# A nanobody interface with YfaZ

The target is YfaZ from a Gammaproteobacteria bacterium.

Target sequence: MKTQNNLKTFKAALITSVVSLASPFALQAAELELALSNETAAAELIVDSSSIASGGADLRLGLLFTEDDDYLTSAGLLVRGAAVGERPIAFGLGAVLYYGNVDGVDANVGALALGFGLKYVIPGNTPIGLGGEFFFAPDITSFGDTDQLLDFRLRAEIDVLPSATAFIGYRGINAELSGGGDYDIDENIHLGIRFQF

Starting nanobody, numbered sequentially along the chain: QVKLQESGGGLVQPGESLTLSCAVSVRISDVIVMGWYRQAPGKQREMVASIFNDGTIYYLDSVKGRFTVSRDNTKNTVKLQMNSLKPEDTAIYYCNALPGAFPGRGGYWGQGTQVTVSS

Backbone model:
């Protein structure tokens, strides 16, 4: 049953989940991102998995809640980047598993997406990181009430403290829903901060 | 959880030299930017020198001509040669690395090495 308190319940679940993931074991090689837009609140926990997966990868766990009472969870494995050719651009590959719900039509979102990231650092006295990510799940790797999912980000970042990075960005998350057409779970500019523990 | 390791700090007299070194303590195939920052007591951390993998270098104005940064891309290490040291250079010096294409950069800052220039 959907209630008038669904957004409060999902926001409380976001806070509770973030606190649970910040356990002492999770904090040993972890970063926590928090991001807010006009319509969304998001948290991501990033854990260095190099001790588990040789070759250097990060595990990224995400939660996103919207004012439309949608939620989206994610778990991704992100291979750390390498310089691309002769240019100062880092390139990385990844896979992300999504699960969530679009409240207005009660559609379950499920997808396994593959994608990549690009990052360029503008040289200077205070380096500025510019980055983008693109993840796509075609129909064959989408499930539940989802036929396709796209998750796109652009971001600008600066370090504000030794253990804290501020960022501004845009995130577009689009799901093609079975019988319901395209739905934008997120299409907002956001501000955020990343803490390193 | 420190992924960077600084070395080479110490106590010196004005006019003397020190060489700081920083190596990434976990494997990274490439690092886009490496650099040195410092923090004196009661002050904000400031960039001293940075070096990009394409060879571009930036220095804080007050250290130009006295400090030289270099990078060994084979070993993913950065060095800071500090000449003609002054008491004003007294600070904790931190190594910084900006790795790869995604957030989640373990080992972003080192724990620091103390440089003290006695008066």
């Amino acid at each position: 049953m959907k209630t008038q308190n669904n957004l409060k319940t999902f926001k409380a679940a976001l806070i509770t989940s973030v606190v649970s993931l910040a356990s002492p074991f999770a904090l040993q090689a972890a970063e926590l991102e928090l991001a807010l837009s006009n319509e969304t609140a998001a948290a991501e926990l990033i854990v260095d998995s190099s001790s588990i997966a040789s070759g250097g990868a990060d595990l990224r766990l995400g939660l996103l809640f919207t004012e439309d009472d949608d939620y989206l969870t994610s778990a991704g494995l992100l291979v750390r980047g390498a310089a691309v050719g002769e240019r100062p651009i880092a390139f990385g590959l990844g896979a992300v598993l999504y699960y969530g719900n679009v409240d207005g039509v009660d559609a379950n979102v499920g997808a396994l997406a593959l994608g990549f990231g690009l990052k360029y650092v503008i040289p200077g006295n205070t380096p500025i990181g510019l980055g983008g990510e693109f993840f796509f799940a075609p129909d064959i790797t989408s499930f539940g009430d989802t036929d396709q999912l796209l998750d796109f980000r652009l971001r600008a970042e600066i370090d504000v403290l030794p253990s804290a990075t501020a960022f501004i960005g845009y995130r577009g998350i689009n799901a093609e829903l079975s019988g319901g057409g395209d739905y934008d779970i997120d299409e907002n500019i956001h501000l955020g901060i990343r803490f390193q523990f | 959880q420190v992924k960077l390791q600084e070395s080479g700090g110490g106590l010196v007299q004005p006019g003397e030299s020190l060489t700081l070194s920083c190596a990434v303590s976990v494997r990274i195939s490439d690092v886009i930017v490496m650099g040195w920052y410092r923090q004196a007591p009661g002050k904000q951390r400031e960039m001293v020198a940075s070096i990009f993998n394409d060879g571009t270098i930036y220095y804080l104005d007050s250290v130009k001509g006295r400090f030289t940064v270099s990078r060994d891309n084979t070993k993913n290490t950065v060095k800071l040669q500090m000449n003609s040291l002054k008491p004003e250079d007294t600070a904790i010096y931190y190594c910084n690395a900006l790795p790869g294409a995604f957030p989640g950069r373990g080992g972003y800052w080192g724990q620091g090495t103390q440089v003290t220039v006695s008066s």

All structures are computed, and each effect comes from comparing predicted interfaces rather than from measurement.

## The CDR3 aromatic

The effect of F to G at position 102 on predicted binding is negative relative to the reference, the best design so far. The binder's F102 lies against target strand residues including L78, G92, G117 and F135. With glycine, the complex cannot be modelled reliably, suggesting that the ring is an anchor.

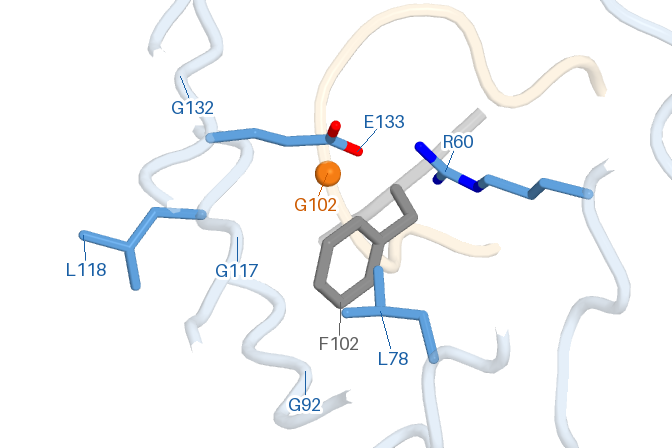
F to G at position 102 near target L78, G92 and G117, with the old side chain gray, the new one orange and target residues blue. The close-ups each come from a single predicted structure, whose polar contacts are dashed; a bond that most other predictions lack is treated as absent in the text.

## CDR2 and the target's loops

Changing N to S at position 53 is flagged as probably neutral for predicted affinity. Asparagine only grazes target A83 and P88, and serine grazes A83, so there seems little to lose.

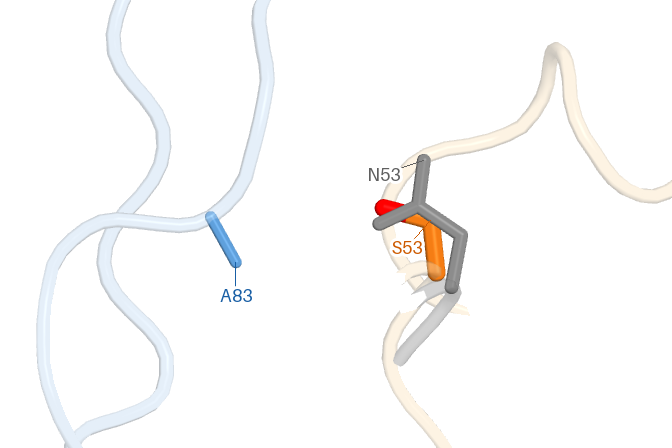
N to S at position 53 near target A83, with the old binder overlaid on the new pose.

For the variant with N to T at position 53, computed binding is on a par with the reference. Threonine rests against target A83 and hydrogen-bonds to the R87 backbone, but this closer fit brings no clear advantage.

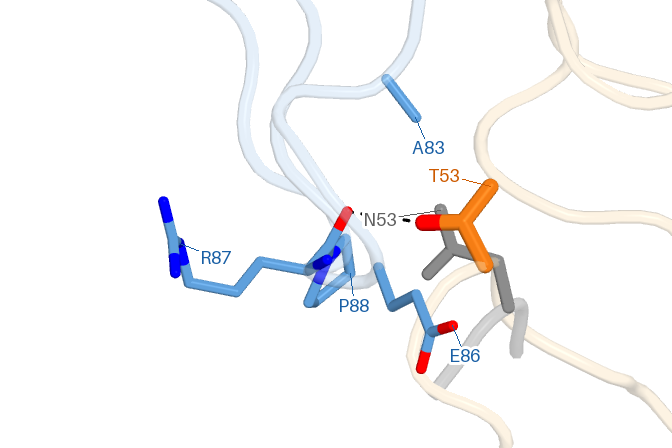
N to T at position 53 near target A83, R87 and P88.

## CDR3 and CDR2 contacts

When A to D at position 101 is introduced, predicted binding is essentially unchanged. This CDR3 residue trades packing on target A90, F91 and L118 for a salt bridge with R80. It also lies near the target's D58, whose like charge may offset the attraction.

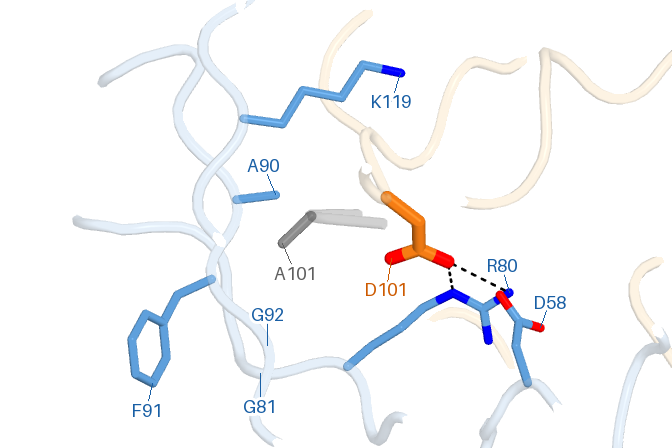
A to D at position 101 near target D58, R80 and A90.

The predicted effect of S to A at position 50 is neutral. This CDR2 serine hardly reaches target G124 and alanine makes no lasting contact, so the hydroxyl appears dispensable.

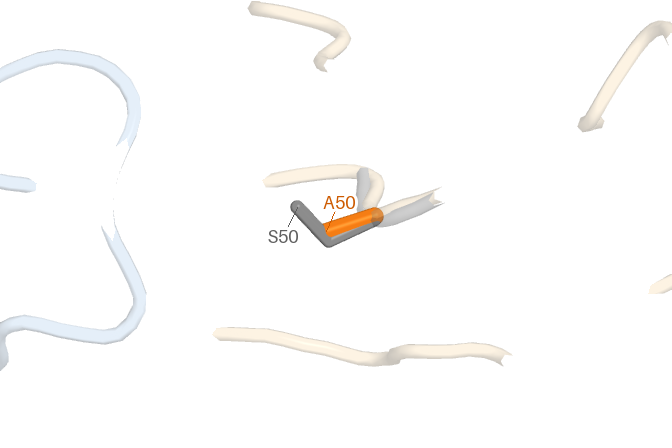
S to A at position 50, with the old binder overlaid on the new pose and no target residue near enough to draw.

Changing G to Q at position 100 is flagged as a predicted affinity gain, and the variant becomes the reference. Glycine only brushes target A90 and K119, whereas glutamine lies against R80 and hydrogen-bonds to the I89 backbone. The pose also shifts, bringing binder D30 into a salt bridge with target R80, so the benefit may extend beyond the new side chain.

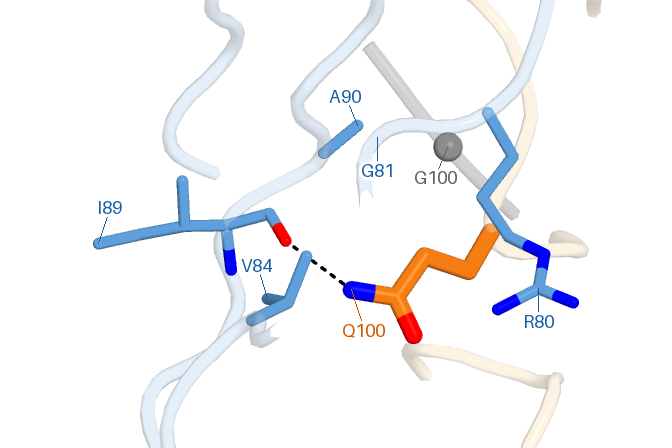
G to Q at position 100 near target R80, I89 and A90.

For Y to F at position 58, the result is a gain in computed binding, and the edit is kept. Both CDR2 rings sit on target P123 and G124, so the contacts do not explain the difference. Possibly this loop suits a ring with no hydroxyl to desolvate.

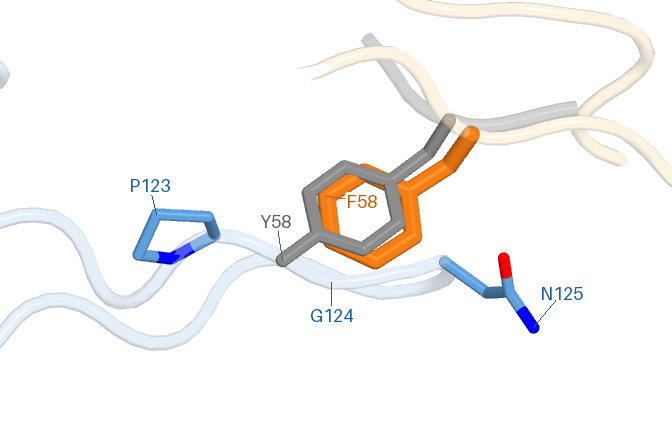
Y to F at position 58 near target P123, G124 and N125.

## CDR3 along the target's strands

When Q to A at position 100 is introduced, predicted binding improves, giving a new reference. Alanine gives up glutamine's contacts with target R80 and I89 and settles against A82 and A90, while binder D30 gains a hydrogen bond to the target's A83 backbone. A compact methyl group may let the surfaces fit more closely.

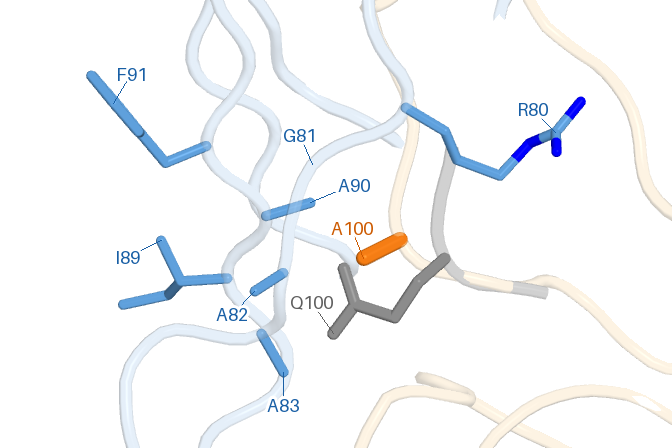
Q to A at position 100 near target R80, A82, I89 and A90.

The effect of G to R at position 107 on modelled binding is positive, and the edit is carried forward. The backbone hydrogen bond to target Q196 persists, and arginine adds a salt bridge with target D159, the likely source of the gain.

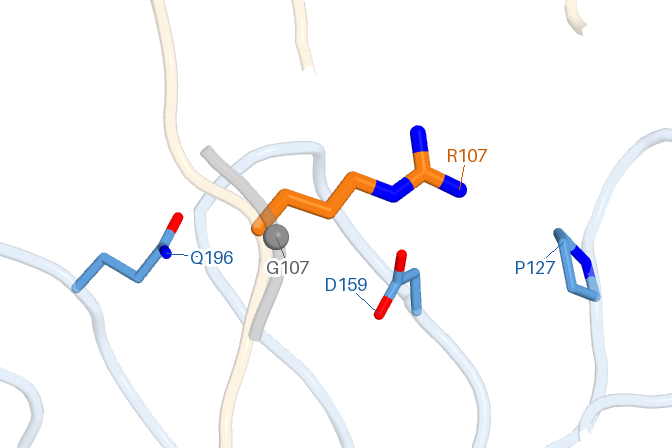
G to R at position 107 near target D159 and Q196.

Changing G to T at position 106 is flagged as a predicted affinity loss. Threonine keeps the backbone bond to target E31, adds hydrogen bonds to E31 and Q196, and presses against E31 and R194. However, binder W109 loses its bond to target Q196, and binder F102 its contact with target L93. The branched side chain may unsettle its neighbors.

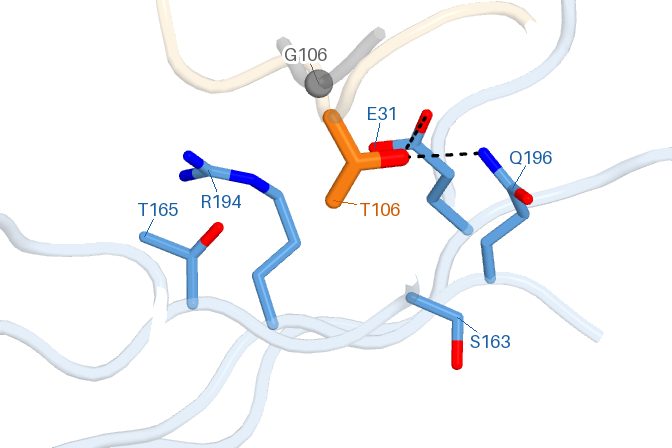
G to T at position 106 near target E31, R194 and Q196.

For R to L at position 107, computed binding falls below the reference. Leucine retains the backbone bond to target Q196 but cannot pair with D159, which supports a role for the positive charge. Binder Y108 also loses target D48 and R80, and binder W109 its bond to Q196.

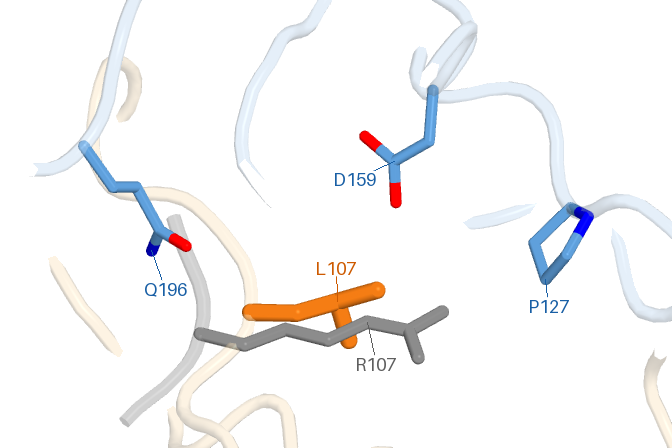
R to L at position 107 near target D159 and Q196.

## CDR2 at the target's P88

When D to N at position 54 is introduced, predicted binding stays about the same. Both side chains rest on target P88, a contact that seems indifferent to charge.

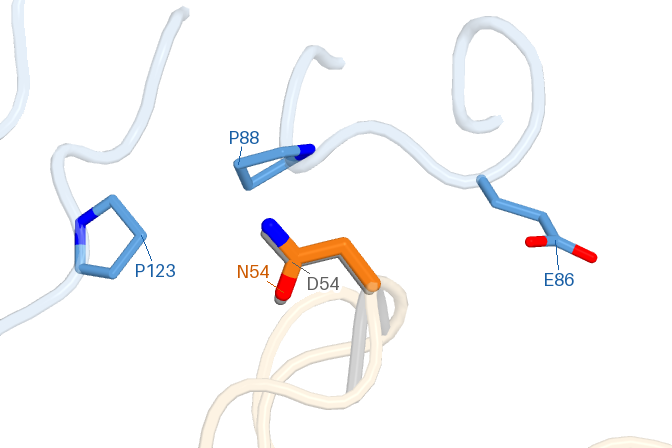
D to N at position 54 near target E86, P88 and P123.

## CDR3 and CDR1 around the target's R80

The effect of A to T at position 100 on predicted binding is strongly negative. Alanine sits against target A90, whereas threonine only skims G81 and A90. Binder A101 and Y108 both lose target R80, and Y108 also loses its bond to D48. Since the longer glutamine was accommodated, branching next to the backbone is a likelier problem than size alone.

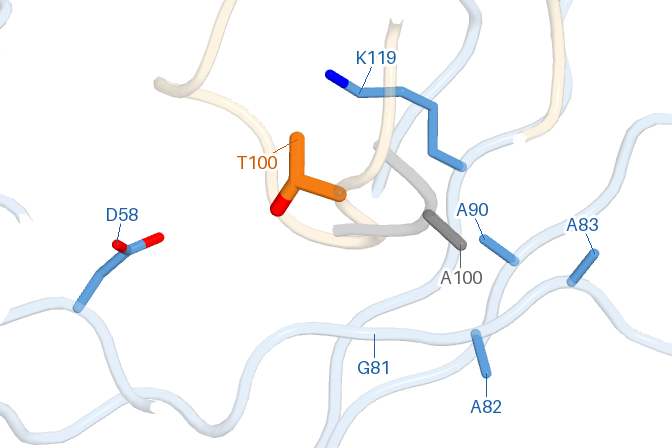
A to T at position 100 near target G81, A82 and A90.

Changing I to V at position 28 is flagged as making little difference to predicted affinity. This CDR1 isoleucine is at the limit of contact with target G55 and R80, and valine has no stable partner, suggesting a peripheral site.

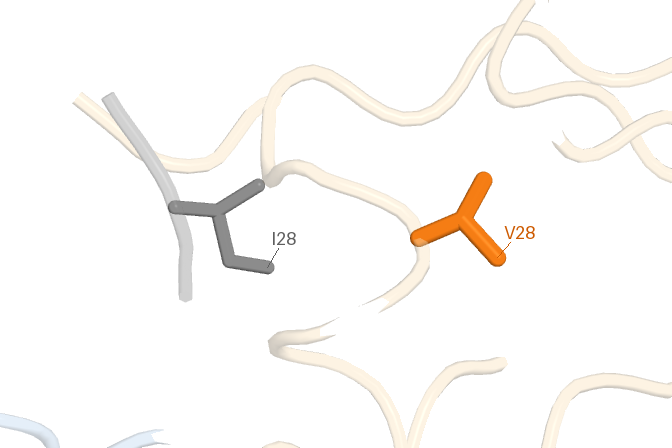
I to V at position 28, with the old binder overlaid on the new pose and no target residue near enough to draw.

## The CDR3 backbone at the target's E31 and R194

For G to S at position 106, computed binding matches the reference. Serine keeps the backbone bond to target E31 and adds hydrogen bonds to E31 and R194, while binder L98 and Y108 lose some packing. The site appears to tolerate a hydroxyl but not threonine's extra methyl.

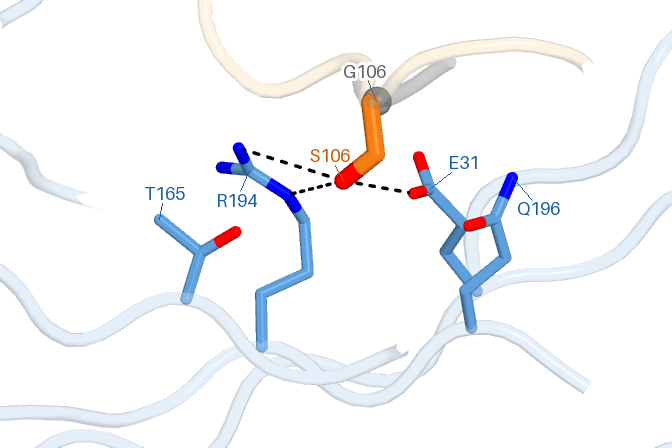
G to S at position 106 near target E31 and R194.

When G to V at position 104 is introduced, predicted binding weakens. Valine preserves the backbone bond to target R194 and reaches I46, but binder A101 and Y108 lose target R80, and Y108 its bond to D48. The loop may need glycine's conformational freedom here.

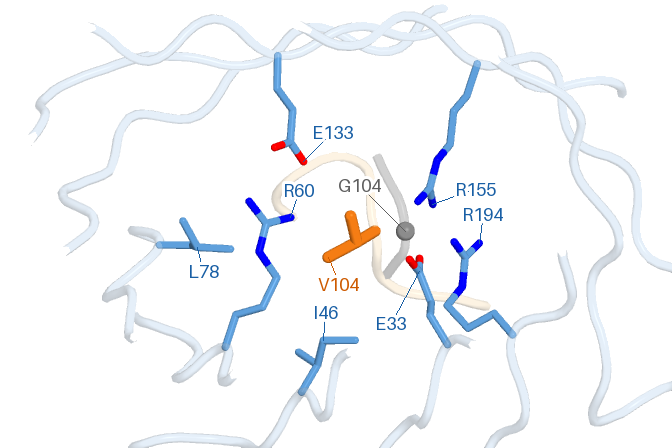
G to V at position 104 near target I46 and R194.

## What the predictions favor for YfaZ

The best design carries Y to F at position 58, G to A at position 100 and G to R at position 107. Its predicted binding is far better than that of the start, and its interface is modelled with confidence.

Final sequence: QVKLQESGGGLVQPGESLTLSCAVSVRISDVIVMGWYRQAPGKQREMVASIFNDGTIFYLDSVKGRFTVSRDNTKNTVKLQMNSLKPEDTAIYYCNALPAAFPGRGRYWGQGTQVTVSS

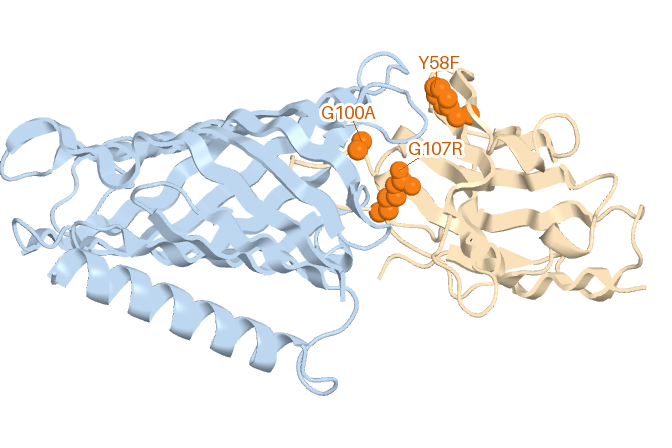
The final complex, with the target pale blue, the binder pale orange and side chains that differ from the start as orange spheres.

The predictions favor an interface carried mainly by CDR3: the F102 ring on the target's strands, a compact alanine at position 100 against target A90, and a positive side chain at position 107 facing target D159. In CDR2, they prefer phenylalanine to tyrosine at position 58, over target P123 and G124. Binder positions 28, 50, 53, 54 and 101 tolerate the substitutions tried.

They disfavor removing the ring at position 102 or the charge at position 107, and placing β-branched residues at positions 100, 104 or 106. Glycine suits position 104, and glycine or serine suits position 106. Binder Y108's contacts with target D48 and R80 appear worth preserving, since several variants with weaker predicted binding lose them.